# Reading a Nanobody Interface Around a Helix Tryptophan

## The site and the starting nanobody

A tryptophan on a helix is the most distinctive feature of this site. Greasy residues surround it, and acidic ones lie close by. The target is 2-oxoglutarate dehydrogenase from Burkholderia, an enzyme of central carbon metabolism; the sequence shown may be only one of its domains. The binder is a nanobody, a single antibody domain that makes contact mostly through three loops, CDR1 to CDR3. No binding was measured: the structures and effects described here all come from a structure prediction model.

Target sequence: MQVQDLTGASLDDWVAVAEGHDAPRADASGCTSIRSAGGAPAPFAPSTSWTDGGPIVERLPFAAFERDGGHGAWRAVLHRAVPAAGERCTFNQSGSTLLIAAMRTLVASTFGDDVPDLDMARPR

Starting nanobody sequence: QVQLVESGGGLVQPGGSLRLSCAASGITSDYYLMGWYRQAPGKQRELVARSAWNGIINYADSVKGRFTISRDNDKSTVYLQMNSLKPEDTAVYYCNIIWVDDSTGELYSSWGQGTQVTVSS

Here is the predicted structure of the unmutated complex.
């Protein structure tokens, strides 16, 4: 699946992995759930909740958040060192909200433009 | 299930080197991340280095230029070469693997038992 197409729980799951959380689980509503130190599962919705997403956005070296003129889309721009390139690389993704754009950009900077499908049926 | 076998920890003087090894068994997918986290007493576990299936490597800023992760996909093994070790690097180092199960499409993770690295003068 293209990172640019991630949304909802699938996006939040990959953000949890990018942030170093243990493998996230869907709760009864299909929303992402993570376990913190202490073991209790907690909701984790960084692509839709500023409580979860805001600290991530503040911590990471995002260079820009750009509003696409009149179309309602956001673009997030992140500079990150990539050892294979020996240089800082620029990552950018778009989304209908700032948080979606930012979380997609984090995921792309961690895993590249493609990730395995999380709800892909088993191959037969 | 996926199992991890870690080795290579120990006691070393400042400026010394250690090489950690972690071998995974039971992996059925090519889409897995392997890496190293560390936890000092009273602190949260932090990422040290992680290698993704697409060749992207992430390092913590505190270890860049000193630590090198490498990956042997044929053996499902990652290595962490730790050079120029400092007392601040003292921690339990945990190997981690995250993968997508082909039959369920779900994310799973496994952690090693940890290996102590102690850097003291």

Numbering runs straight along each chain, not by an antibody scheme. The tryptophan is the target's Trp14. In the starting model, the binder's Trp53, Val100 and Leu107 all pack against it. The binder's Trp53 also reaches the target's Phe111, Val115 and Pro116, while its Ser109 hydrogen-bonds to the target's Asp22. Each trial below is compared with the template, meaning the best design so far.

## CDR3 beside the 117–119 loop

Trial 1 makes the substitution tyrosine 108 to phenylalanine, in CDR3. With phenylalanine 108 in place, the target is predicted to be engaged about as well as by the template, which stays unchanged. Tyr108 only grazes the target's Ala23, and Phe108 makes no steady contact. The lost hydroxyl probably matters little because the side chain had so little to hold.

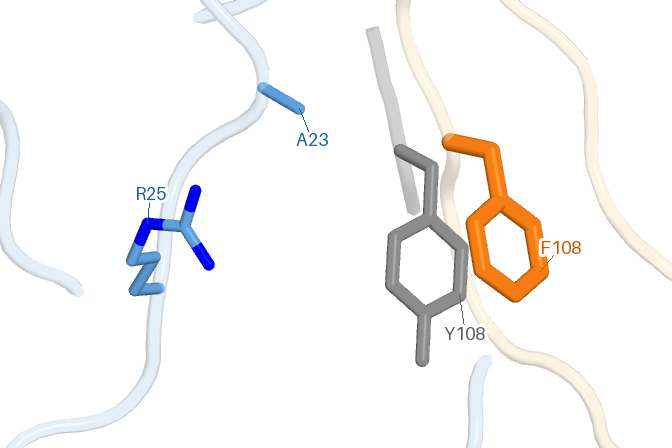
Close-up of tyrosine 108 to phenylalanine near the target's Ala23 and Arg25, with the old side chain gray, the new one orange and target residues blue. Here and below, any dashes link polar atoms that lie close in one sampled model; the description keeps to bonds found in a majority of the models.

Trial 2 pairs glycine 105 to isoleucine with leucine 107 to tyrosine, both in CDR3. Looking at this pair, the predicted binding verdict is strongly unfavorable, and neither substitution is kept. In the template, Leu107 packs among the target's Trp14, Val17, Pro24 and Leu118, while Gly105 lightly touches Asp117, Leu118 and Asp119. The model finds no reliable placement for the variant, so its new contacts cannot be read. Tyrosine may be too large and polar for the greasy spot at 107, but the pair does not show which change does the harm.

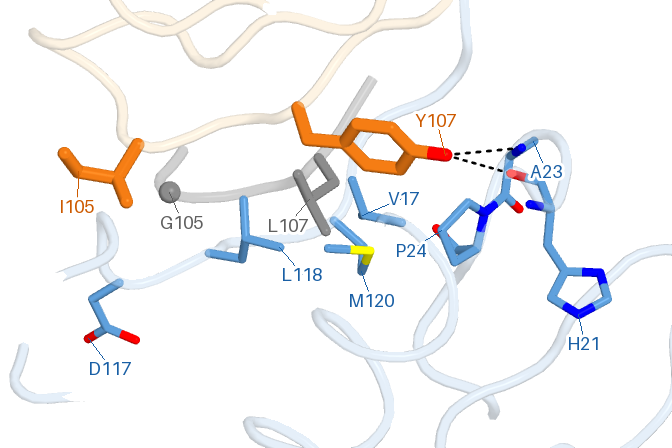
Close-up of glycine 105 to isoleucine and leucine 107 to tyrosine, near target residues including Val17, Pro24 and Leu118.

Trial 3 pairs isoleucine 57 to tyrosine, in CDR2, with glycine 105 to tyrosine. In terms of predicted binding, the pair is a clear improvement over the template, and both substitutions are carried forward. Residue 57 packs on the target's Pro83 before and after. Tyr105 now packs on the target's Asp117, Leu118 and Asp119, with a backbone-to-backbone hydrogen bond to Asp119, and the binder's Trp111 gains packing on Asp22. An aromatic ring with a polar hydroxyl plausibly suits this mix of greasy and acidic residues, though the gain cannot be assigned to either substitution.

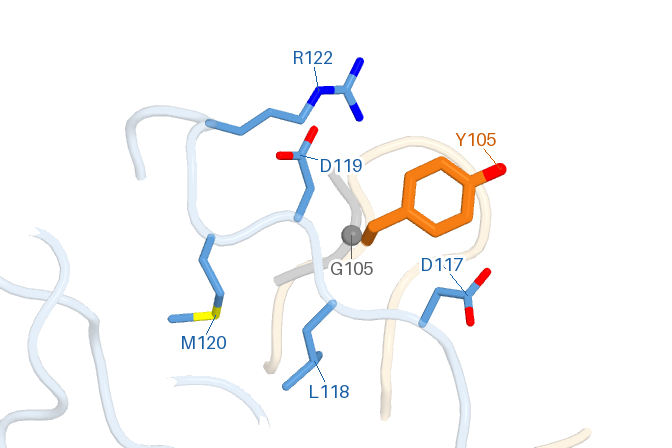
Close-up of glycine 105 to tyrosine beside the target's Asp117, Leu118 and Asp119.

## CDR1 at Pro116, CDR2 at the helix

Trial 4 makes the substitution tyrosine 31 to isoleucine, in CDR1. The isoleucine 31 variant is dropped: it is predicted to bind the target far worse. Tyr31 packs on the target's Pro116. With isoleucine the model no longer settles on a dependable arrangement, so no replacement contact can be described. Isoleucine is greasy too, so what is missed may be the aromatic ring.

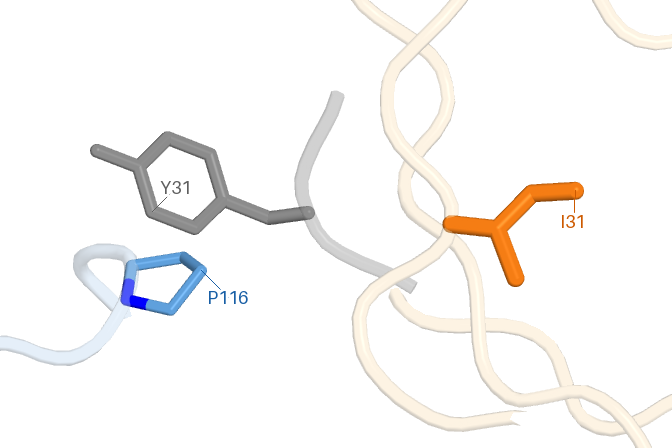
Close-up of tyrosine 31 to isoleucine by the target's Pro116, with the variant laid onto the earlier design's pose.

Trial 5 makes the substitution asparagine 58 to glutamine, in CDR2. Assessed with glutamine 58, the binder is predicted to outperform the template clearly, and the substitution is carried forward. Asn58 makes only slight contact with the target's Arg80, Ser109 and Thr110. The Gln58 side chain hydrogen-bonds to the backbone of the target's Ala18 and packs on Thr110, while the binder's Arg50 gives up its own bond to that same backbone. The likely advantage is reach, since glutamine carries the same amide on a longer side chain.

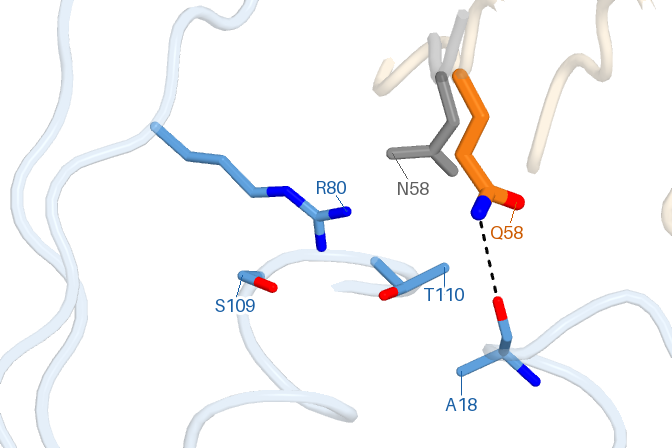
Close-up of asparagine 58 to glutamine near the target's Ala18, Arg80, Ser109 and Thr110.

## CDR3 between Trp14 and Asp119

Trial 6 pairs tyrosine 105 to asparagine with leucine 107 to isoleucine. The binder bearing both is predicted to engage the target less tightly than the template does, and neither is kept. Asn105 keeps the backbone bond to the target's Asp119 and packs on Leu118 and Asp119, but loses Asp117. Ile107 holds Trp14, Pro24 and Leu118, keeps its backbone hydrogen bond to Arg25, and adds Val17 and Ala23. The loss of tyrosine's ring may contribute, but the two effects are not separated here.

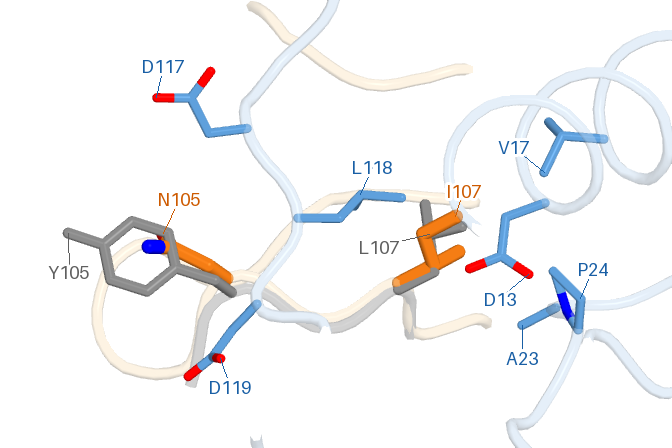
Close-up of tyrosine 105 to asparagine and leucine 107 to isoleucine, near target residues including Val17, Leu118 and Asp119.

Trial 7 makes the substitution tyrosine 108 to serine. With serine 108 in place, the target is predicted to be engaged better than by the template, and the substitution is carried forward. Tyr108 brushes the target's Ala23 and Arg25; Ser108 brushes Ala23 alone. Contacts do not explain a gain. One possibility is that a small polar side chain suits a place where a large ring finds so little to pack on.

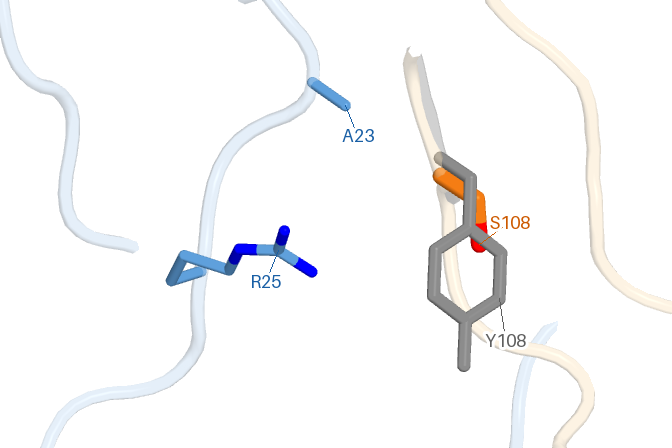
Close-up of tyrosine 108 to serine near the target's Ala23 and Arg25.

## CDR2 over Thr110 and Ala84

Trial 8 pairs glycine 55 to serine with isoleucine 56 to phenylalanine. Looking at this pair, the predicted binding verdict is favorable, and both substitutions are carried forward. Residue 55 makes the same faint contact with the target's Ala84 either way. Ile56 packs on the target's Val82 and Thr110, whereas Phe56 packs on Thr110 only. The listed contacts do not account for the improvement, and neither substitution can claim it alone.

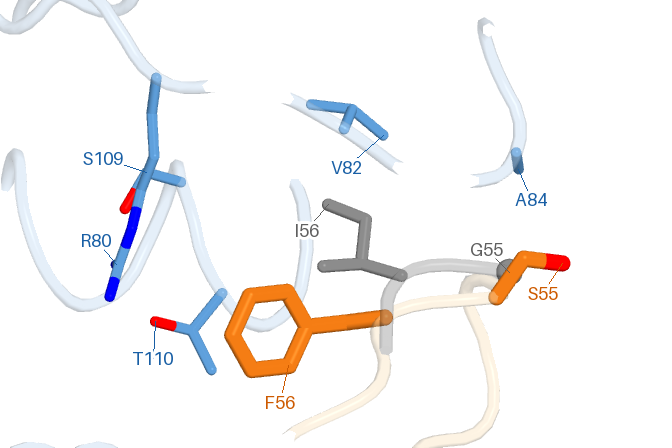
Close-up of glycine 55 to serine and isoleucine 56 to phenylalanine, near target residues including Val82, Ala84 and Thr110.

## CDR3 among the acidic residues

Trial 9 pairs asparagine 96 to isoleucine with tyrosine 105 to arginine. In terms of predicted binding, the pair is a step backward from the template, and neither is kept. Asn96 hydrogen-bonds to the target's Asp22, which Ile96 merely grazes. The Arg105 side chain hydrogen-bonds to the backbone of Asp117, and residue 105 still packs on Leu118 and Asp119 and keeps its backbone bond to Asp119. Isoleucine cannot replace the polar contact with Asp22, a plausible cost, but the share due to arginine is unknown.

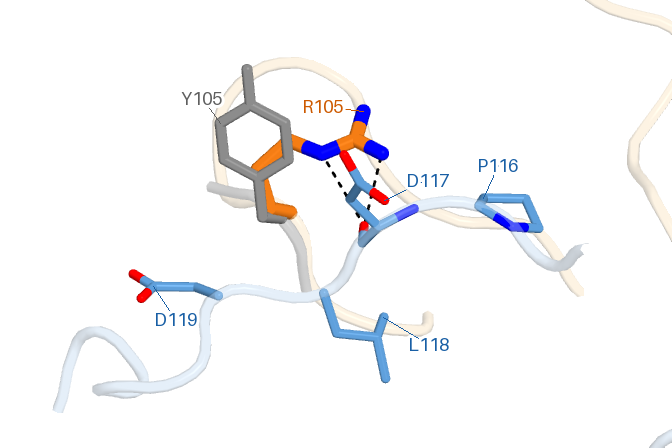
Close-up of tyrosine 105 to arginine near the target's Pro116, Asp117, Leu118 and Asp119.

Trial 10 pairs leucine 33 to glycine, in CDR1, with leucine 107 to asparagine. The double variant is dropped: it is predicted to bind the target far worse. Leu33 packs on the target's Val17 and Phe111, and Leu107 on Asp13, Trp14, Pro24 and Leu118. The variant yields no trustworthy placement to compare. Two greasy side chains are removed from a largely greasy surface, which probably hurts, though their shares cannot be told apart.

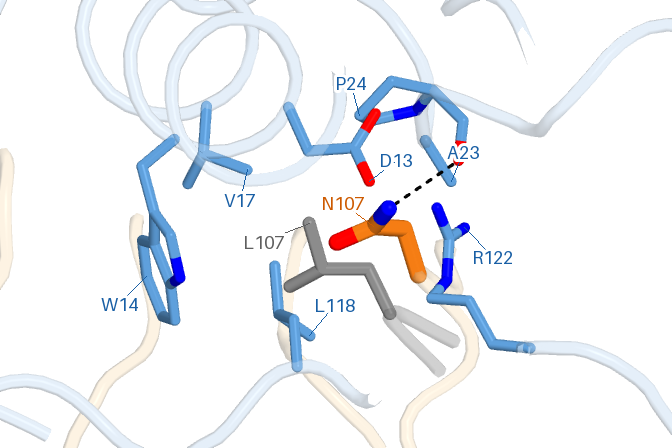
Close-up of leucine 107 to asparagine, near target residues including Trp14, Pro24 and Leu118.

Trial 11 makes the substitution serine 109 to tyrosine. Assessed with tyrosine 109, the binder is predicted to underperform the template by a wide margin, so serine stays. Ser109 hydrogen-bonds to the target's Asp22. Tyr109 loses that bond, packs instead on Ala23 and Pro24, and hydrogen-bonds through its side chain to the backbone of Pro24. Nearby, the binder's Arg50 loses its bond to the backbone of His21. The bulky ring probably disturbs a spot suited to a small polar residue.

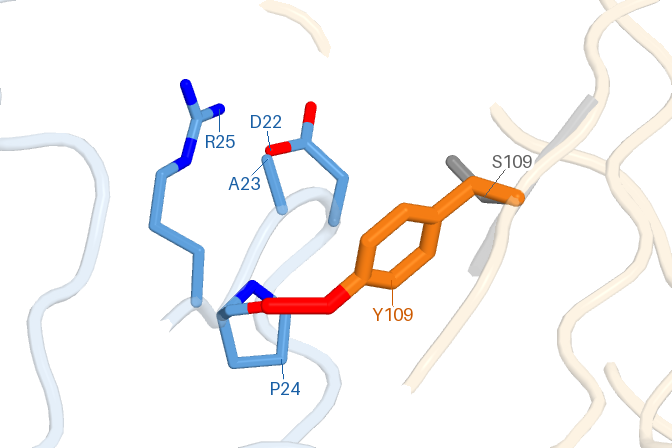
Close-up of serine 109 to tyrosine near the target's Asp22, Ala23, Pro24 and Arg25.

## CDR2 and CDR3 at the edges

Trial 12 pairs serine 55 to isoleucine with serine 108 to phenylalanine. The binder bearing both is predicted to engage the target far less tightly than the template does, and neither is kept. Ile55 lightly touches the target's Val82 and Ala84, and Phe108 still only brushes Ala23. Elsewhere, two binder side chains lose hydrogen bonds: Gln44 to the backbone of Ala37, and Asn96 to Asp22. Greasy side chains seem to gain little at these edges, but the pair leaves their separate costs open.

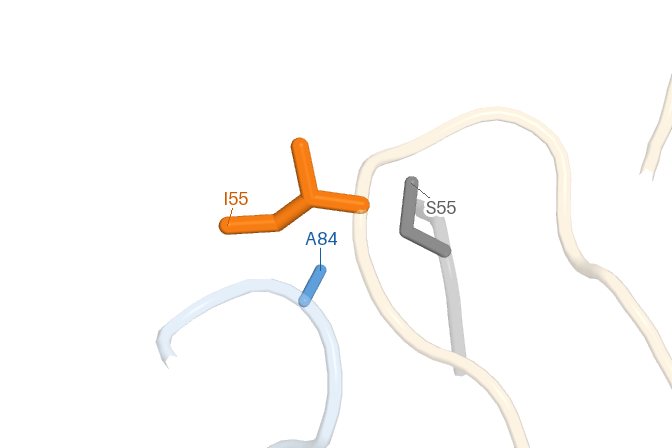
Close-up of serine 55 to isoleucine near the target's Ala84.

Trial 13 makes the substitution leucine 107 to isoleucine, this time alone. With isoleucine 107 in place, the target is predicted to be engaged worse than by the template, so leucine stays. Ile107 keeps every target residue that Leu107 packs on, namely Asp13, Trp14, Pro24 and Leu118, and adds Val17 and Ala23. More contacts do not mean a better prediction here. The two side chains are equally greasy, so their different shapes may matter.

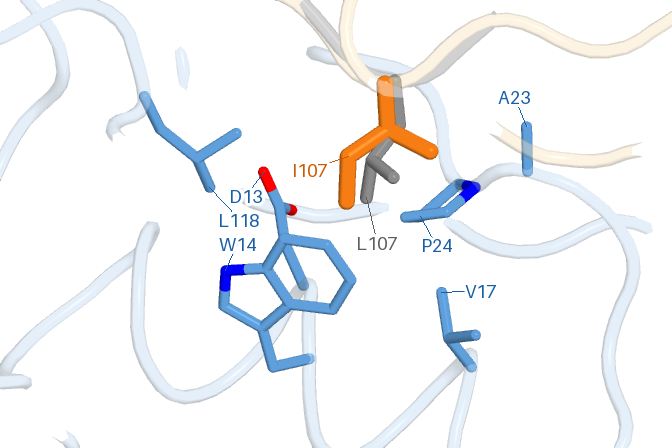
Close-up of leucine 107 to isoleucine, near target residues including Trp14, Val17, Pro24 and Leu118.

## CDR2 and CDR1 over Phe111 and Pro116

Trial 14 makes the substitution alanine 52 to glycine, in CDR2. Looking at glycine 52, the predicted binding verdict is unfavorable, and alanine stays. Ala52 packs on the target's Phe111; Gly52 has no steady contact. The binder's Asn54 also loses its side-chain bond to the backbone of Thr110. Even one methyl group against an aromatic ring is probably worth keeping.

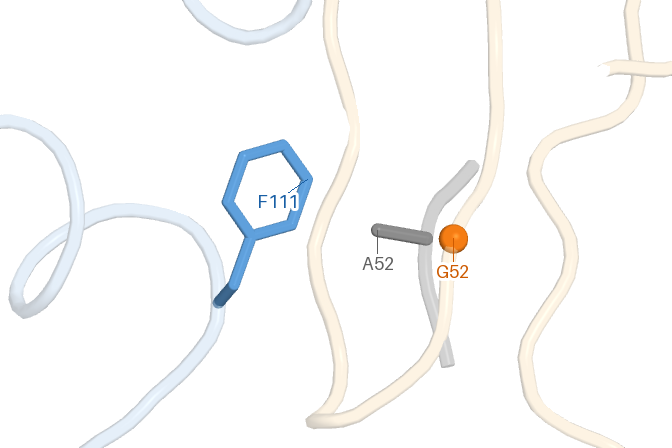
Close-up of alanine 52 to glycine beside the target's Phe111.

Trial 15 makes the substitution tyrosine 31 to phenylalanine. In terms of predicted binding, it is neither a gain nor a loss relative to the template, which stays as it was. Both side chains pack on the target's Pro116. The hydroxyl therefore seems dispensable, in keeping with a role for the ring.

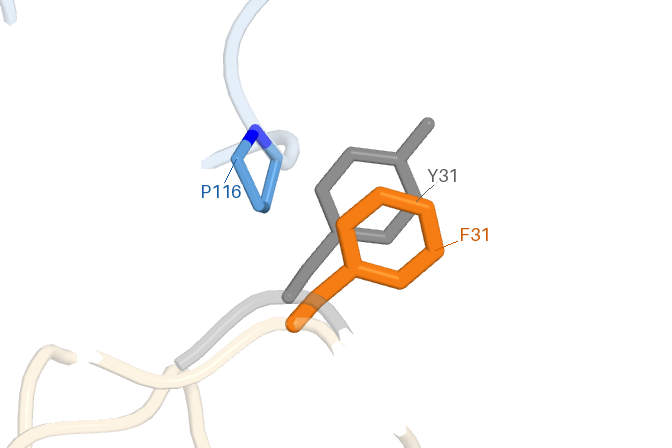
Close-up of tyrosine 31 to phenylalanine beside the target's Pro116.

## The finished interface

The best design is the template left standing after trial 8. It carries tyrosine 57, tyrosine 105, glutamine 58, serine 108, serine 55 and phenylalanine 56, and is predicted to bind far better than the starting nanobody.

Final nanobody sequence: QVQLVESGGGLVQPGGSLRLSCAASGITSDYYLMGWYRQAPGKQRELVARSAWNSFYQYADSVKGRFTISRDNDKSTVYLQMNSLKPEDTAVYYCNIIWVDDSTYELSSSWGQGTQVTVSS

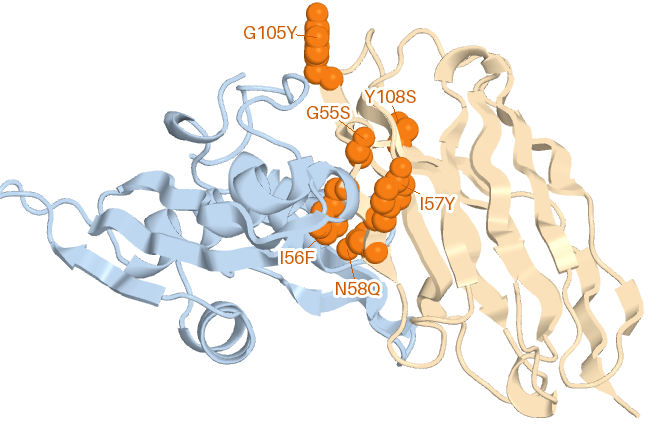
The whole final complex, with the target pale blue, the binder pale orange and the side chains that differ from the start shown as orange spheres.

## What this target wants from a binder

Around the target's Trp14, Phe111 and Pro116, the predictions favor greasy and aromatic side chains of the right shape. Position 107 wants leucine: isoleucine alone is worse, and tyrosine and asparagine each appear in much poorer pairs. Position 31 wants an aromatic ring, with or without a hydroxyl. Position 52 wants at least alanine's methyl group. Leu33 looks useful but was removed only alongside Leu107, and Trp53, the broadest greasy contact, was never varied.

Near the target's Asp22, small or polar side chains fit best: serine at 109 and, less certainly, asparagine at 96. Serine is also favored at 108, where large rings gain little. At 58, glutamine reaches the backbone of Ala18 better than asparagine does.

Tyrosine is the best choice seen at 105, beside Asp117 to Asp119, though every test there came with a second substitution. The same doubt covers serine 55, phenylalanine 56 and tyrosine 57. Glu106 sits near the like-charged Asp119 and remains an untested concern.

The predictions advise against trimming greasy contacts at the center, putting bulk at 109, or judging a substitution by its number of contacts alone.